The binder covered a patch on a GIY-YIG domain-containing protein from Paenibacillus where a loop ran into the start of a helix, with strands alongside. The patch offered a tyrosine ring, a small alanine, several charged side chains and accessible backbone.

Target sequence: MNPEDIGQRYIYVIQLENENVYVGQTPYLAKRLDEHKRGKASKWSKIHKYEYLIDRYDAGICTSVQAEILENETVLKNMKERGWRKVRGGHLSAIEEKEILRVMIKYRDKYKIDKDYFDVLVNELDDDMKIELSRYIQ

Starting binder, an 83-residue minibinder: MKKEEGEKIIKEMKEKLEKIYKKGEGSKNFIAIYIEYDTALQDLDQFFEEGDLDDDLKEILLKLFDESEEKKKVILKKIKKAQ

Predicted complex (target, then binder):
Amino acid sequence: MNPEDIGQRYIYVIQLENENVYVGQTPYLAKRLDEHKRGKASKWSKIHKYEYLIDRYDAGICTSVQAEILENETVLKNMKERGWRKVRGGHLSAIEEKEILRVMIKYRDKYKIDKDYFDVLVNELDDDMKIELSRYIQ
Amino acid sequence: MKKEEGEKIIKEMKEKLEKIYKKGEGSKNFIAIYIEYDTALQDLDQFFEEGDLDDDLKEILLKLFDESEEKKKVILKKIKKAQ
Repeated sequence: MNPEDIGQRYIYVIQLENENVYVGQTPYLAKRLDEHKRGKASKWSKIHKYEYLIDRYDAGICTSVQAEILENETVLKNMKERGWRKVRGGHLSAIEEKEILRVMIKYRDKYKIDKDYFDVLVNELDDDMKIELSRYIQ
Repeated sequence: MKKEEGEKIIKEMKEKLEKIYKKGEGSKNFIAIYIEYDTALQDLDQFFEEGDLDDDLKEILLKLFDESEEKKKVILKKIKKAQ
């Protein structure tokens, strides 16, 4: 274990304009939320203005890798609840819809996307993308 | 919160951070210093959230926060070199 990477971390979920949501992780939550409010924290929250904090989760004293795992799990949970088009964060932060679909389909195993949700994402692909991503689709 | 009260609290936080950092210059226990320093930074974040600070106090606190994060990186580099 790399001990210099250990510290208090939080996972957070913020509401942005037009029903968009951003999920992130940070050692300093209040400072990070201020950065989002000023449009300086992420491309997603720069495009879709900050409205309010939905949830915060105390990840405890952990490594950045441990926090990233929880962050990505939280992104996917929110995608399932709110729609994948509206949610970004963690490693799932590509802005363009076709790009985020490409990432989720190609790296299904990395992000541990269950079969039922994977089938939902596959059904969102147009014909060109189904051809492009054919080896990743059952 | 009154400006002079907020400035006093920020000064005390700055002095605490400086004391921890100075202790670290004479210590080989870099991990313990890192954790102690990070714990003090958590106090700054809590004060930023709960202190009901006006814009002037927020600016002063953010400058201290930024400076202290840079010093935290110095401690982190010492840990990496010791590995």

All structures and binding outcomes here came from computation, and none was measured.

The binder's second and third helices met the target mainly at its loop residue Tyr28 and its helical residues Ala30 and Lys31. Each mutant was made by changing binder residues in the current lead, which at first was the starting design.

## Mutant 1

The changes were Glu49Ile in helix 2 and Phe65Met and Glu69Phe in helix 3. Glu49 had touched target Ala30 and formed a salt bridge with target Arg56. Phe65 and Glu69 had both lain against target Tyr28 and Lys31, with Glu69 bridging to the lysine.

Against the current lead, the mutant lost on predicted affinity. The binder shifted, bringing Ile49 to target Leu29 and Met65 to target Ala30, while Phe69 stayed against Tyr28 and Lys31. Binder Glu50 took over Arg56 and binder Gln42 hydrogen-bonded to target Tyr10, but binder Asp45 lost its bond to the Lys31 backbone. The new contacts apparently did not repay those given up.

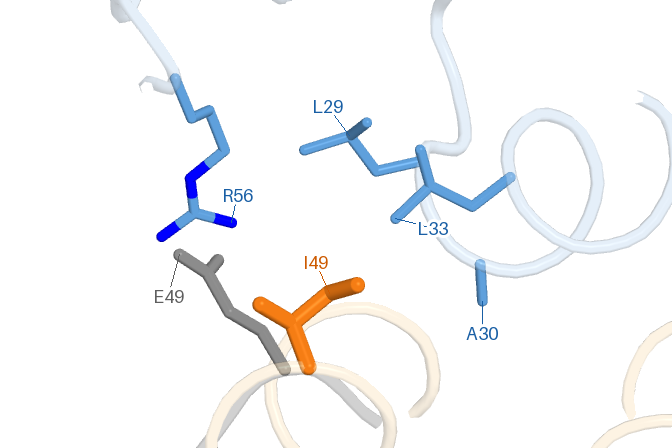
Glu49Ile near target Leu29, Ala30 and Arg56, with the old binder laid onto the new pose, the old side chain gray, the new one orange and target residues blue. Only one of the repeated predictions is pictured each time, with dashes for its possible hydrogen bonds; some don't hold up in repeat predictions, and the text doesn't count them.

## Mutant 2

Leu41Tyr and Phe48Met in helix 2 accompanied Leu76Met in helix 3. Leu41 had rested on target Tyr28, Phe48 had covered target Ala30, Lys31 and Asp34, and Leu76 had grazed target Glu4.

Modelled binding trailed far behind that of the current lead, and no reliable complex emerged. Altering two central packing residues at once may have spoiled the fit, though no single change could be blamed.

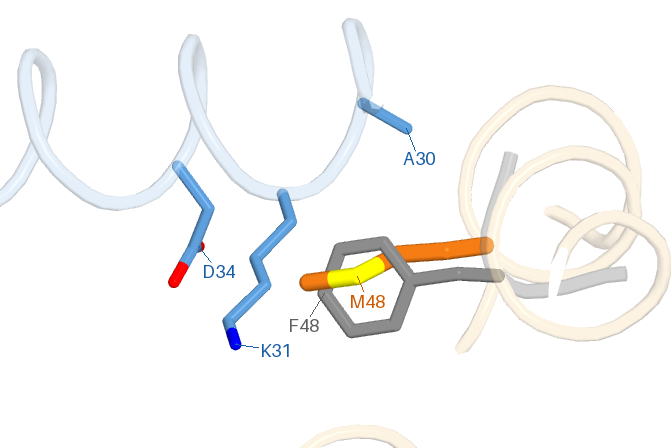
Phe48Met with target Ala30, Lys31 and Asp34.

## Mutant 3

Asp66Gln and Lys80His in helix 3 were combined with Gln83Trp at the chain's end. Asp66 had formed a salt bridge with target Lys31, Lys80 had brushed target Glu4, and Gln83 had touched target Pro3.

The calculations indicated that these changes disfavored complex formation. Gln66 and Trp83 found no lasting partner, while His80 reached Pro3. Binder Lys58 paired with target Asp34, but binder Glu49 let go of target Arg56. Removing a negative charge beside Lys31 was a plausible cost.

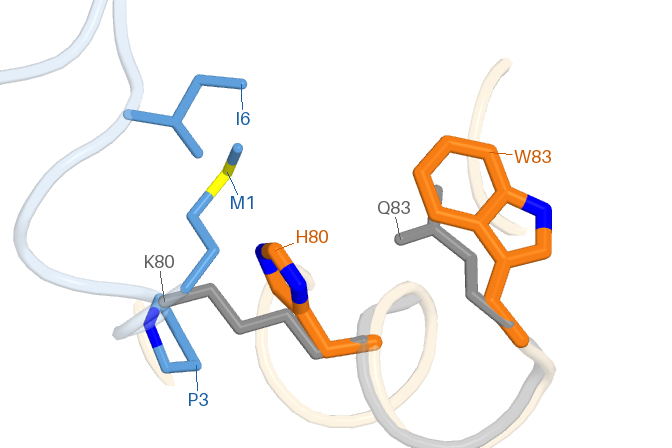
Lys80His and Gln83Trp near target Met1, Pro3 and Ile6, with the old binder laid onto the new pose.

## Mutant 4

This mutant carried Tyr34Phe and Asp38Asn in helix 2 and Ile79Val in helix 3. Tyr34 had just reached target Ile6, Asp38 had hydrogen-bonded to target Tyr28, and Ile79 had made no regular contact.

It lost heavily to the current lead on predicted affinity and could not be placed with confidence. Neutral asparagine may have been a poorer partner for Tyr28, but the other changes could also have contributed.

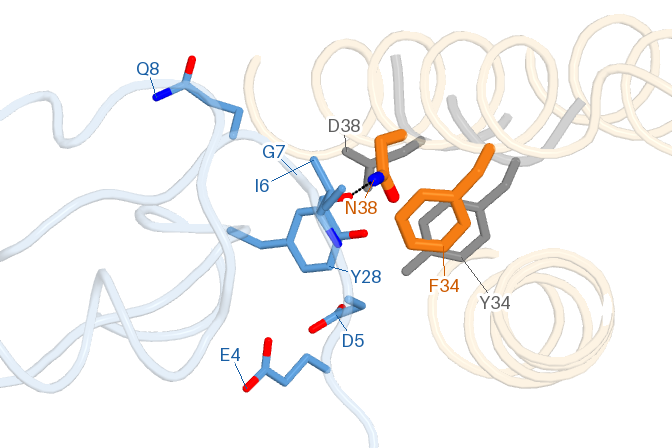
Tyr34Phe and Asp38Asn with target Ile6, Gln8 and Tyr28.

## Mutant 5

Phe48His replaced the helix 2 ring that lay over target Ala30, Lys31 and Asp34.

Computed binding fell far short of the current lead's, with no dependable pose. Histidine kept a flat ring but added polar nitrogens, which probably suited the alanine methyl and the lysine's hydrocarbon stem poorly.

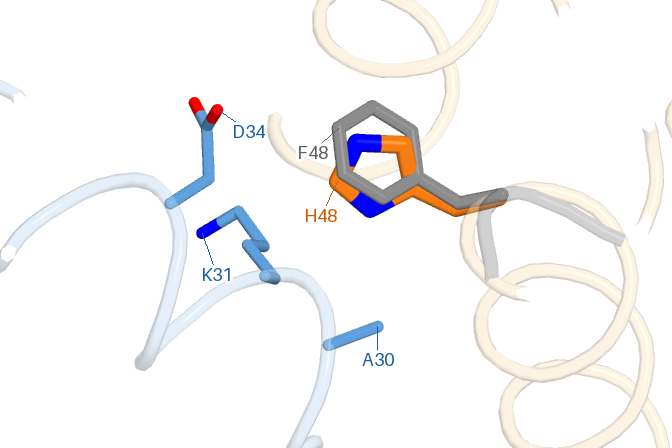
Phe48His with target Ala30, Lys31 and Asp34.

## Mutant 6

Ile79Leu changed a residue late in helix 3 that had no consistent contact with the target.

The calculations indicated that it was about neutral toward complex formation, and the lead was retained. Leucine made no lasting contact either, so the branching of this side chain seemed to matter little.

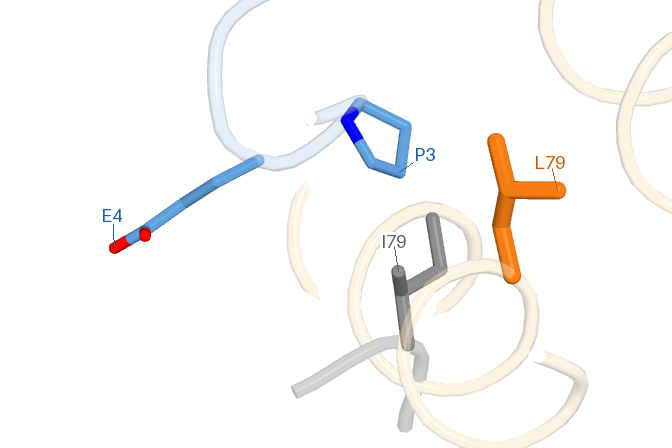
Ile79Leu with target Pro3 and Glu4.

## Mutant 7

Glu69Lys reversed the charge of the helix 3 residue that leaned on target Tyr28 and paired with target Lys31.

Against the current lead, it lost on predicted affinity, and its placement was uncertain. A positive charge facing Lys31 would be expected to turn attraction into repulsion.

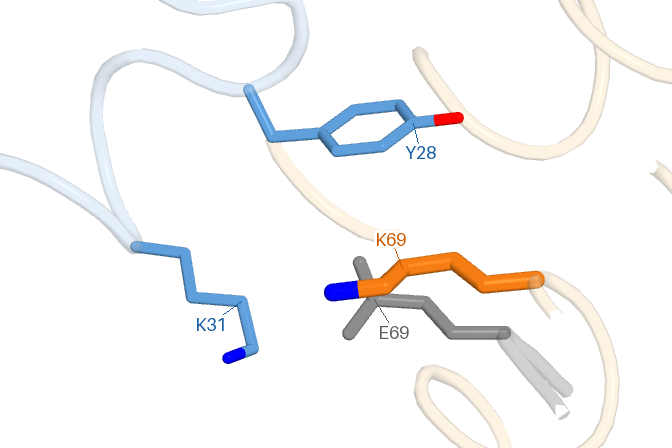
Glu69Lys with target Tyr28 and Lys31.

## Mutant 8

Phe48Tyr came with Asp66Glu and Lys80Met. Phe48 had sat on target Ala30, Lys31 and Asp34, Asp66 had bridged to Lys31, and Lys80 had skimmed target Glu4.

Predicted binding lagged far behind the current lead's, and no trustworthy pose was found. An added hydroxyl at 48 may have repeated the polarity problem suggested by histidine, although this mutant did not isolate it.

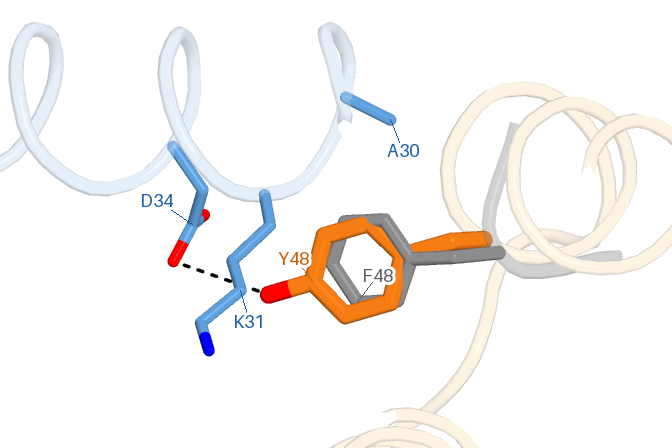
Phe48Tyr with target Ala30, Lys31 and Asp34.

## Mutant 9

Asp38Ala removed the helix 2 carboxylate that hydrogen-bonded to target Tyr28.

In the calculations, the change disfavored complex formation. Ala38 made no stable contact, and a new salt bridge between binder Lys80 and target Glu4 did not compensate. The hydrogen bond to the tyrosine therefore appeared to be useful.

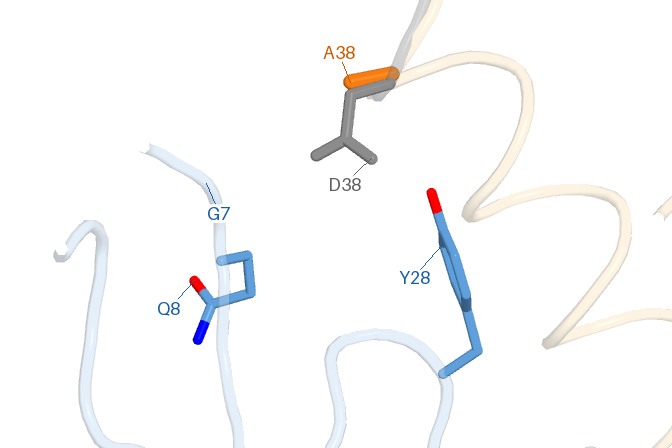
Asp38Ala with target Gly7, Gln8 and Tyr28.

## Mutant 10

Phe65Met was made alone, at the helix 3 position that pressed against target Tyr28 and Lys31.

It won on predicted affinity and became the current lead. Met65 touched the same two residues, so the contacts alone did not explain the gain. A flexible nonpolar chain perhaps fitted them better than a rigid ring. In mutant 1, the accompanying changes had apparently masked this benefit.

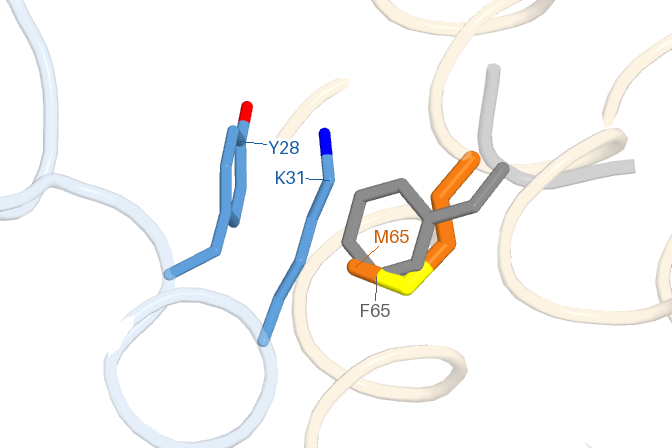
Phe65Met with target Tyr28 and Lys31.

## Mutant 11

Glu49Pro was introduced into helix 2 of the Met65 lead, where Glu49 touched target Ala30.

Modelled binding was far weaker than the current lead's. Pro49 had no regular target contact, though binder Lys58 gained a salt bridge with target Asp34. Proline lacks the backbone hydrogen needed for helical bonding and may have distorted the stretch carrying Asp45 and Phe48.

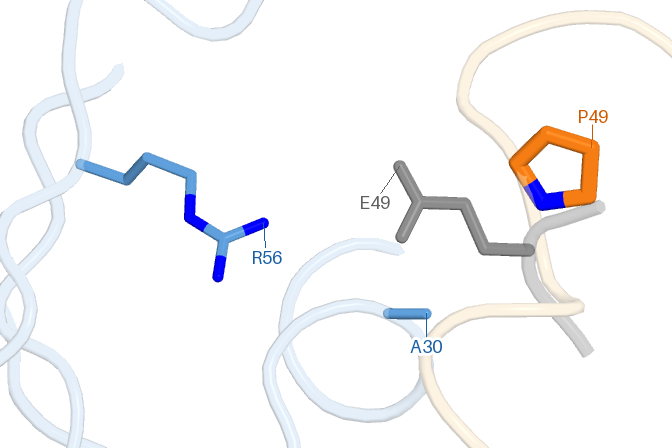
Glu49Pro with target Ala30 and Arg56.

## Mutant 12

The changes were Tyr34Leu, Leu41Met and Glu69Ala. In the lead, Tyr34 rested on target Ile6, Leu41 and Glu69 both touched target Tyr28, and Glu69 paired with target Lys31.

The calculations indicated that the set disfavored complex formation. Met41 kept the Tyr28 contact, but Leu34 only grazed target Pro3 and Ile6, and Ala69 lost both partners. The missing salt bridge and the thinner packing were both likely costs.

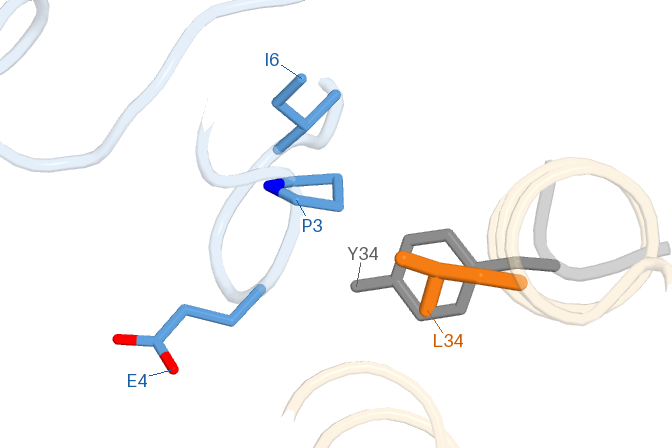
Tyr34Leu with target Pro3, Glu4 and Ile6.

## Mutant 13

Asp45Ile and Glu49Lys in helix 2 joined Lys73His in helix 3. Asp45 had lain against target Tyr28 and Ala30 and hydrogen-bonded to the backbone of target Leu29, Ala30 and Lys31. Glu49 had touched Ala30, and Lys73 had no steady partner.

Against the current lead, the mutant lost by a wide margin on predicted affinity and had no credible pose. The first turn of a helix exposes backbone NH groups, which aspartate can cap and isoleucine cannot. That loss was a likely cause, though Lys49 also put positive charge near target Arg56.

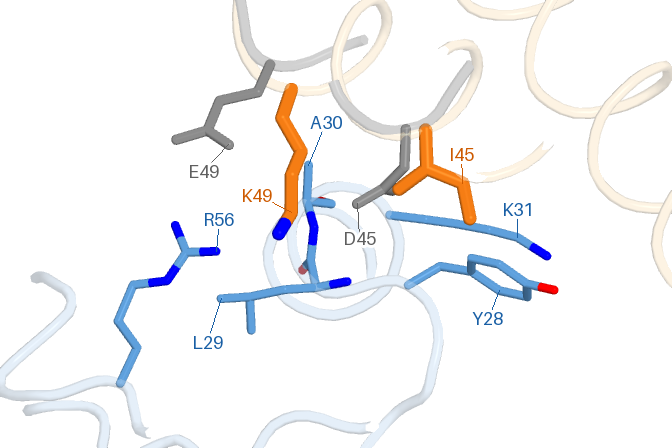
Asp45Ile and Glu49Lys near target Tyr28, Leu29, Ala30, Lys31 and Arg56, with the mutant laid onto the earlier design's pose.

## Mutant 14

Asp66Glu, Glu69Val and Leu76Ala all lay in helix 3. Both acids had paired with target Lys31, Glu69 had also touched target Tyr28, and Leu76 had rested on target Glu4.

Computed binding trailed that of the current lead. Val69 still met Tyr28 and Ala76 still met Glu4, but Glu66 only brushed Lys31. The lysine thus lost both salt bridges, which probably explained the decline.

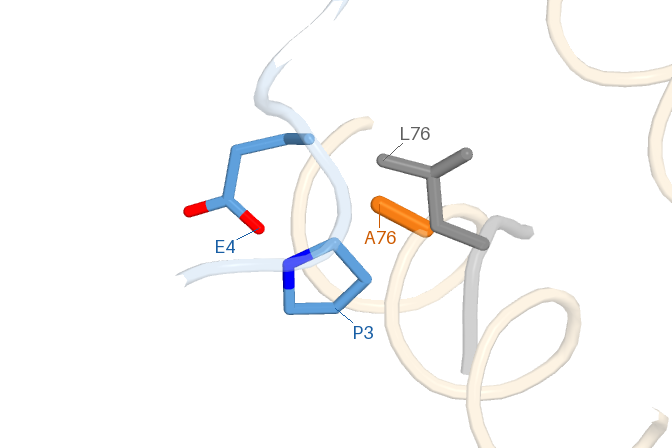
Leu76Ala with target Pro3 and Glu4.

## Mutant 15

Phe48Leu exchanged the ring over target Ala30, Lys31 and Asp34 for a smaller, branched side chain.

The calculations indicated that it favored complex formation, and it became the current lead, with Met65 retained. Leu48 held Ala30 and Lys31 but no longer touched Asp34, and binder Glu49 came off Ala30. Fewer contacts did not in themselves explain a gain. Set beside histidine, the result suggested that nonpolar character and fit mattered more here than a ring.

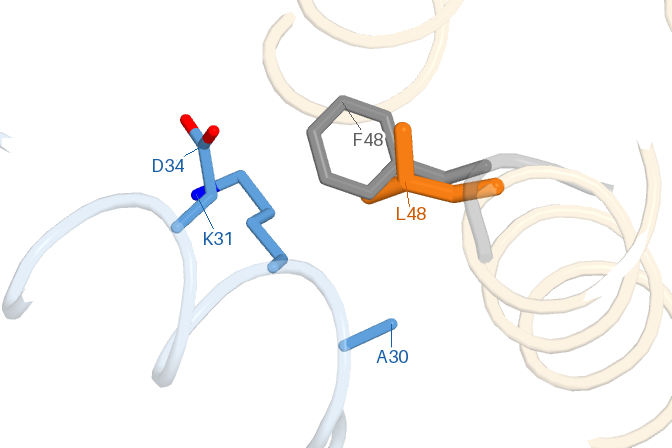
Phe48Leu with target Ala30, Lys31 and Asp34.

## Mutant 16

Glu18Asp in helix 1, Ile35Phe in helix 2 and Leu76Trp in helix 3 were made together. Glu18 and Ile35 had no consistent target contacts, while Leu76 lay against target Glu4.

The mutant won on predicted affinity, and all three changes passed into the current lead. Phe35 reached target Ile61, Trp76 settled on target Ile6, and binder Tyr34 gained a hydrogen bond to the Ile6 backbone. Asp18 remained without a partner. The larger aromatics plausibly extended nonpolar packing onto the target's strands, but no change was tested alone.

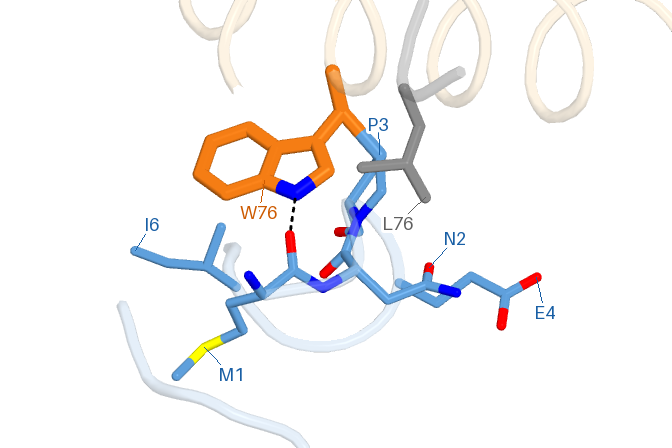
Leu76Trp with target Pro3, Glu4 and Ile6.

## Mutant 17

Tyr34Lys was combined with Lys77Arg and Lys80Phe. Tyr34 had rested on target Ile6 and bonded to its backbone, while neither helix 3 lysine had a lasting contact.

Predicted binding fell below that of the current lead. Lys34 kept the backbone bond but leaned toward target Pro3 and Glu4, which binder Ile31 and Phe30 also reached. Arg77 and Phe80 found no partners. Binder Phe35 left target Ile61 and binder Asp38 lost its bond to target Tyr28, while binder Glu69 traded packing against that tyrosine for a hydrogen bond. The contacts gained near the target's N-terminus seemed to be worth less than those lost.

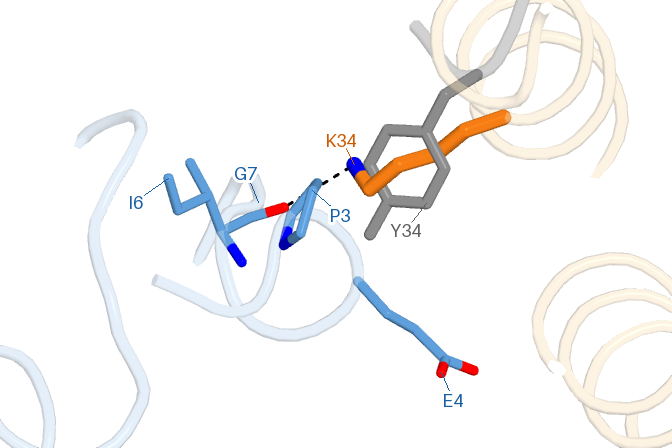
Tyr34Lys with target Pro3, Glu4, Ile6 and Gly7.

## The final design

Mutant 16 was the best design overall, carrying Glu18Asp, Ile35Phe, Phe48Leu, Phe65Met and Leu76Trp. It was predicted to bind far better than the starting design, with a confidently modelled interface.

Final binder: MKKEEGEKIIKEMKEKLDKIYKKGEGSKNFIAIYFEYDTALQDLDQFLEEGDLDDDLKEILLKLMDESEEKKKVIWKKIKKAQ

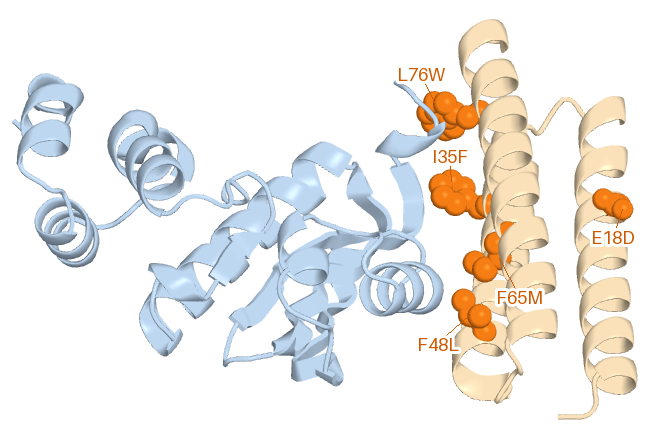
The whole final complex, with the target pale blue, the binder pale orange and side chains that differ from the start shown as orange spheres.

## What the target wanted

The predictions favored a binder built around target Tyr28, Ala30 and Lys31. Binder Asp45 capped the start of the target helix, and binder Asp66 and Glu69 paired with Lys31. Tyr28 was enclosed by hydrogen bonds from binder Asp38 and Lys72 and by packing from Leu41, Gln42 and Met65. Single changes supported acids at 38 and 69, and preferred leucine at 48 and methionine at 65 to phenylalanine. Support for Asp45 and Asp66 came only from contacts and combined changes.

At the edges, the favored design placed aromatics at binder positions 34, 35 and 76 against target Ile6 and Ile61. Salt bridges joined binder Glu49 to target Arg56 and binder Glu59 to target Arg38.

The predictions argued against polar rings at 48, proline at 49, positive charge at 69, and stripping away the acids that served Tyr28, Lys31 and the exposed helix backbone.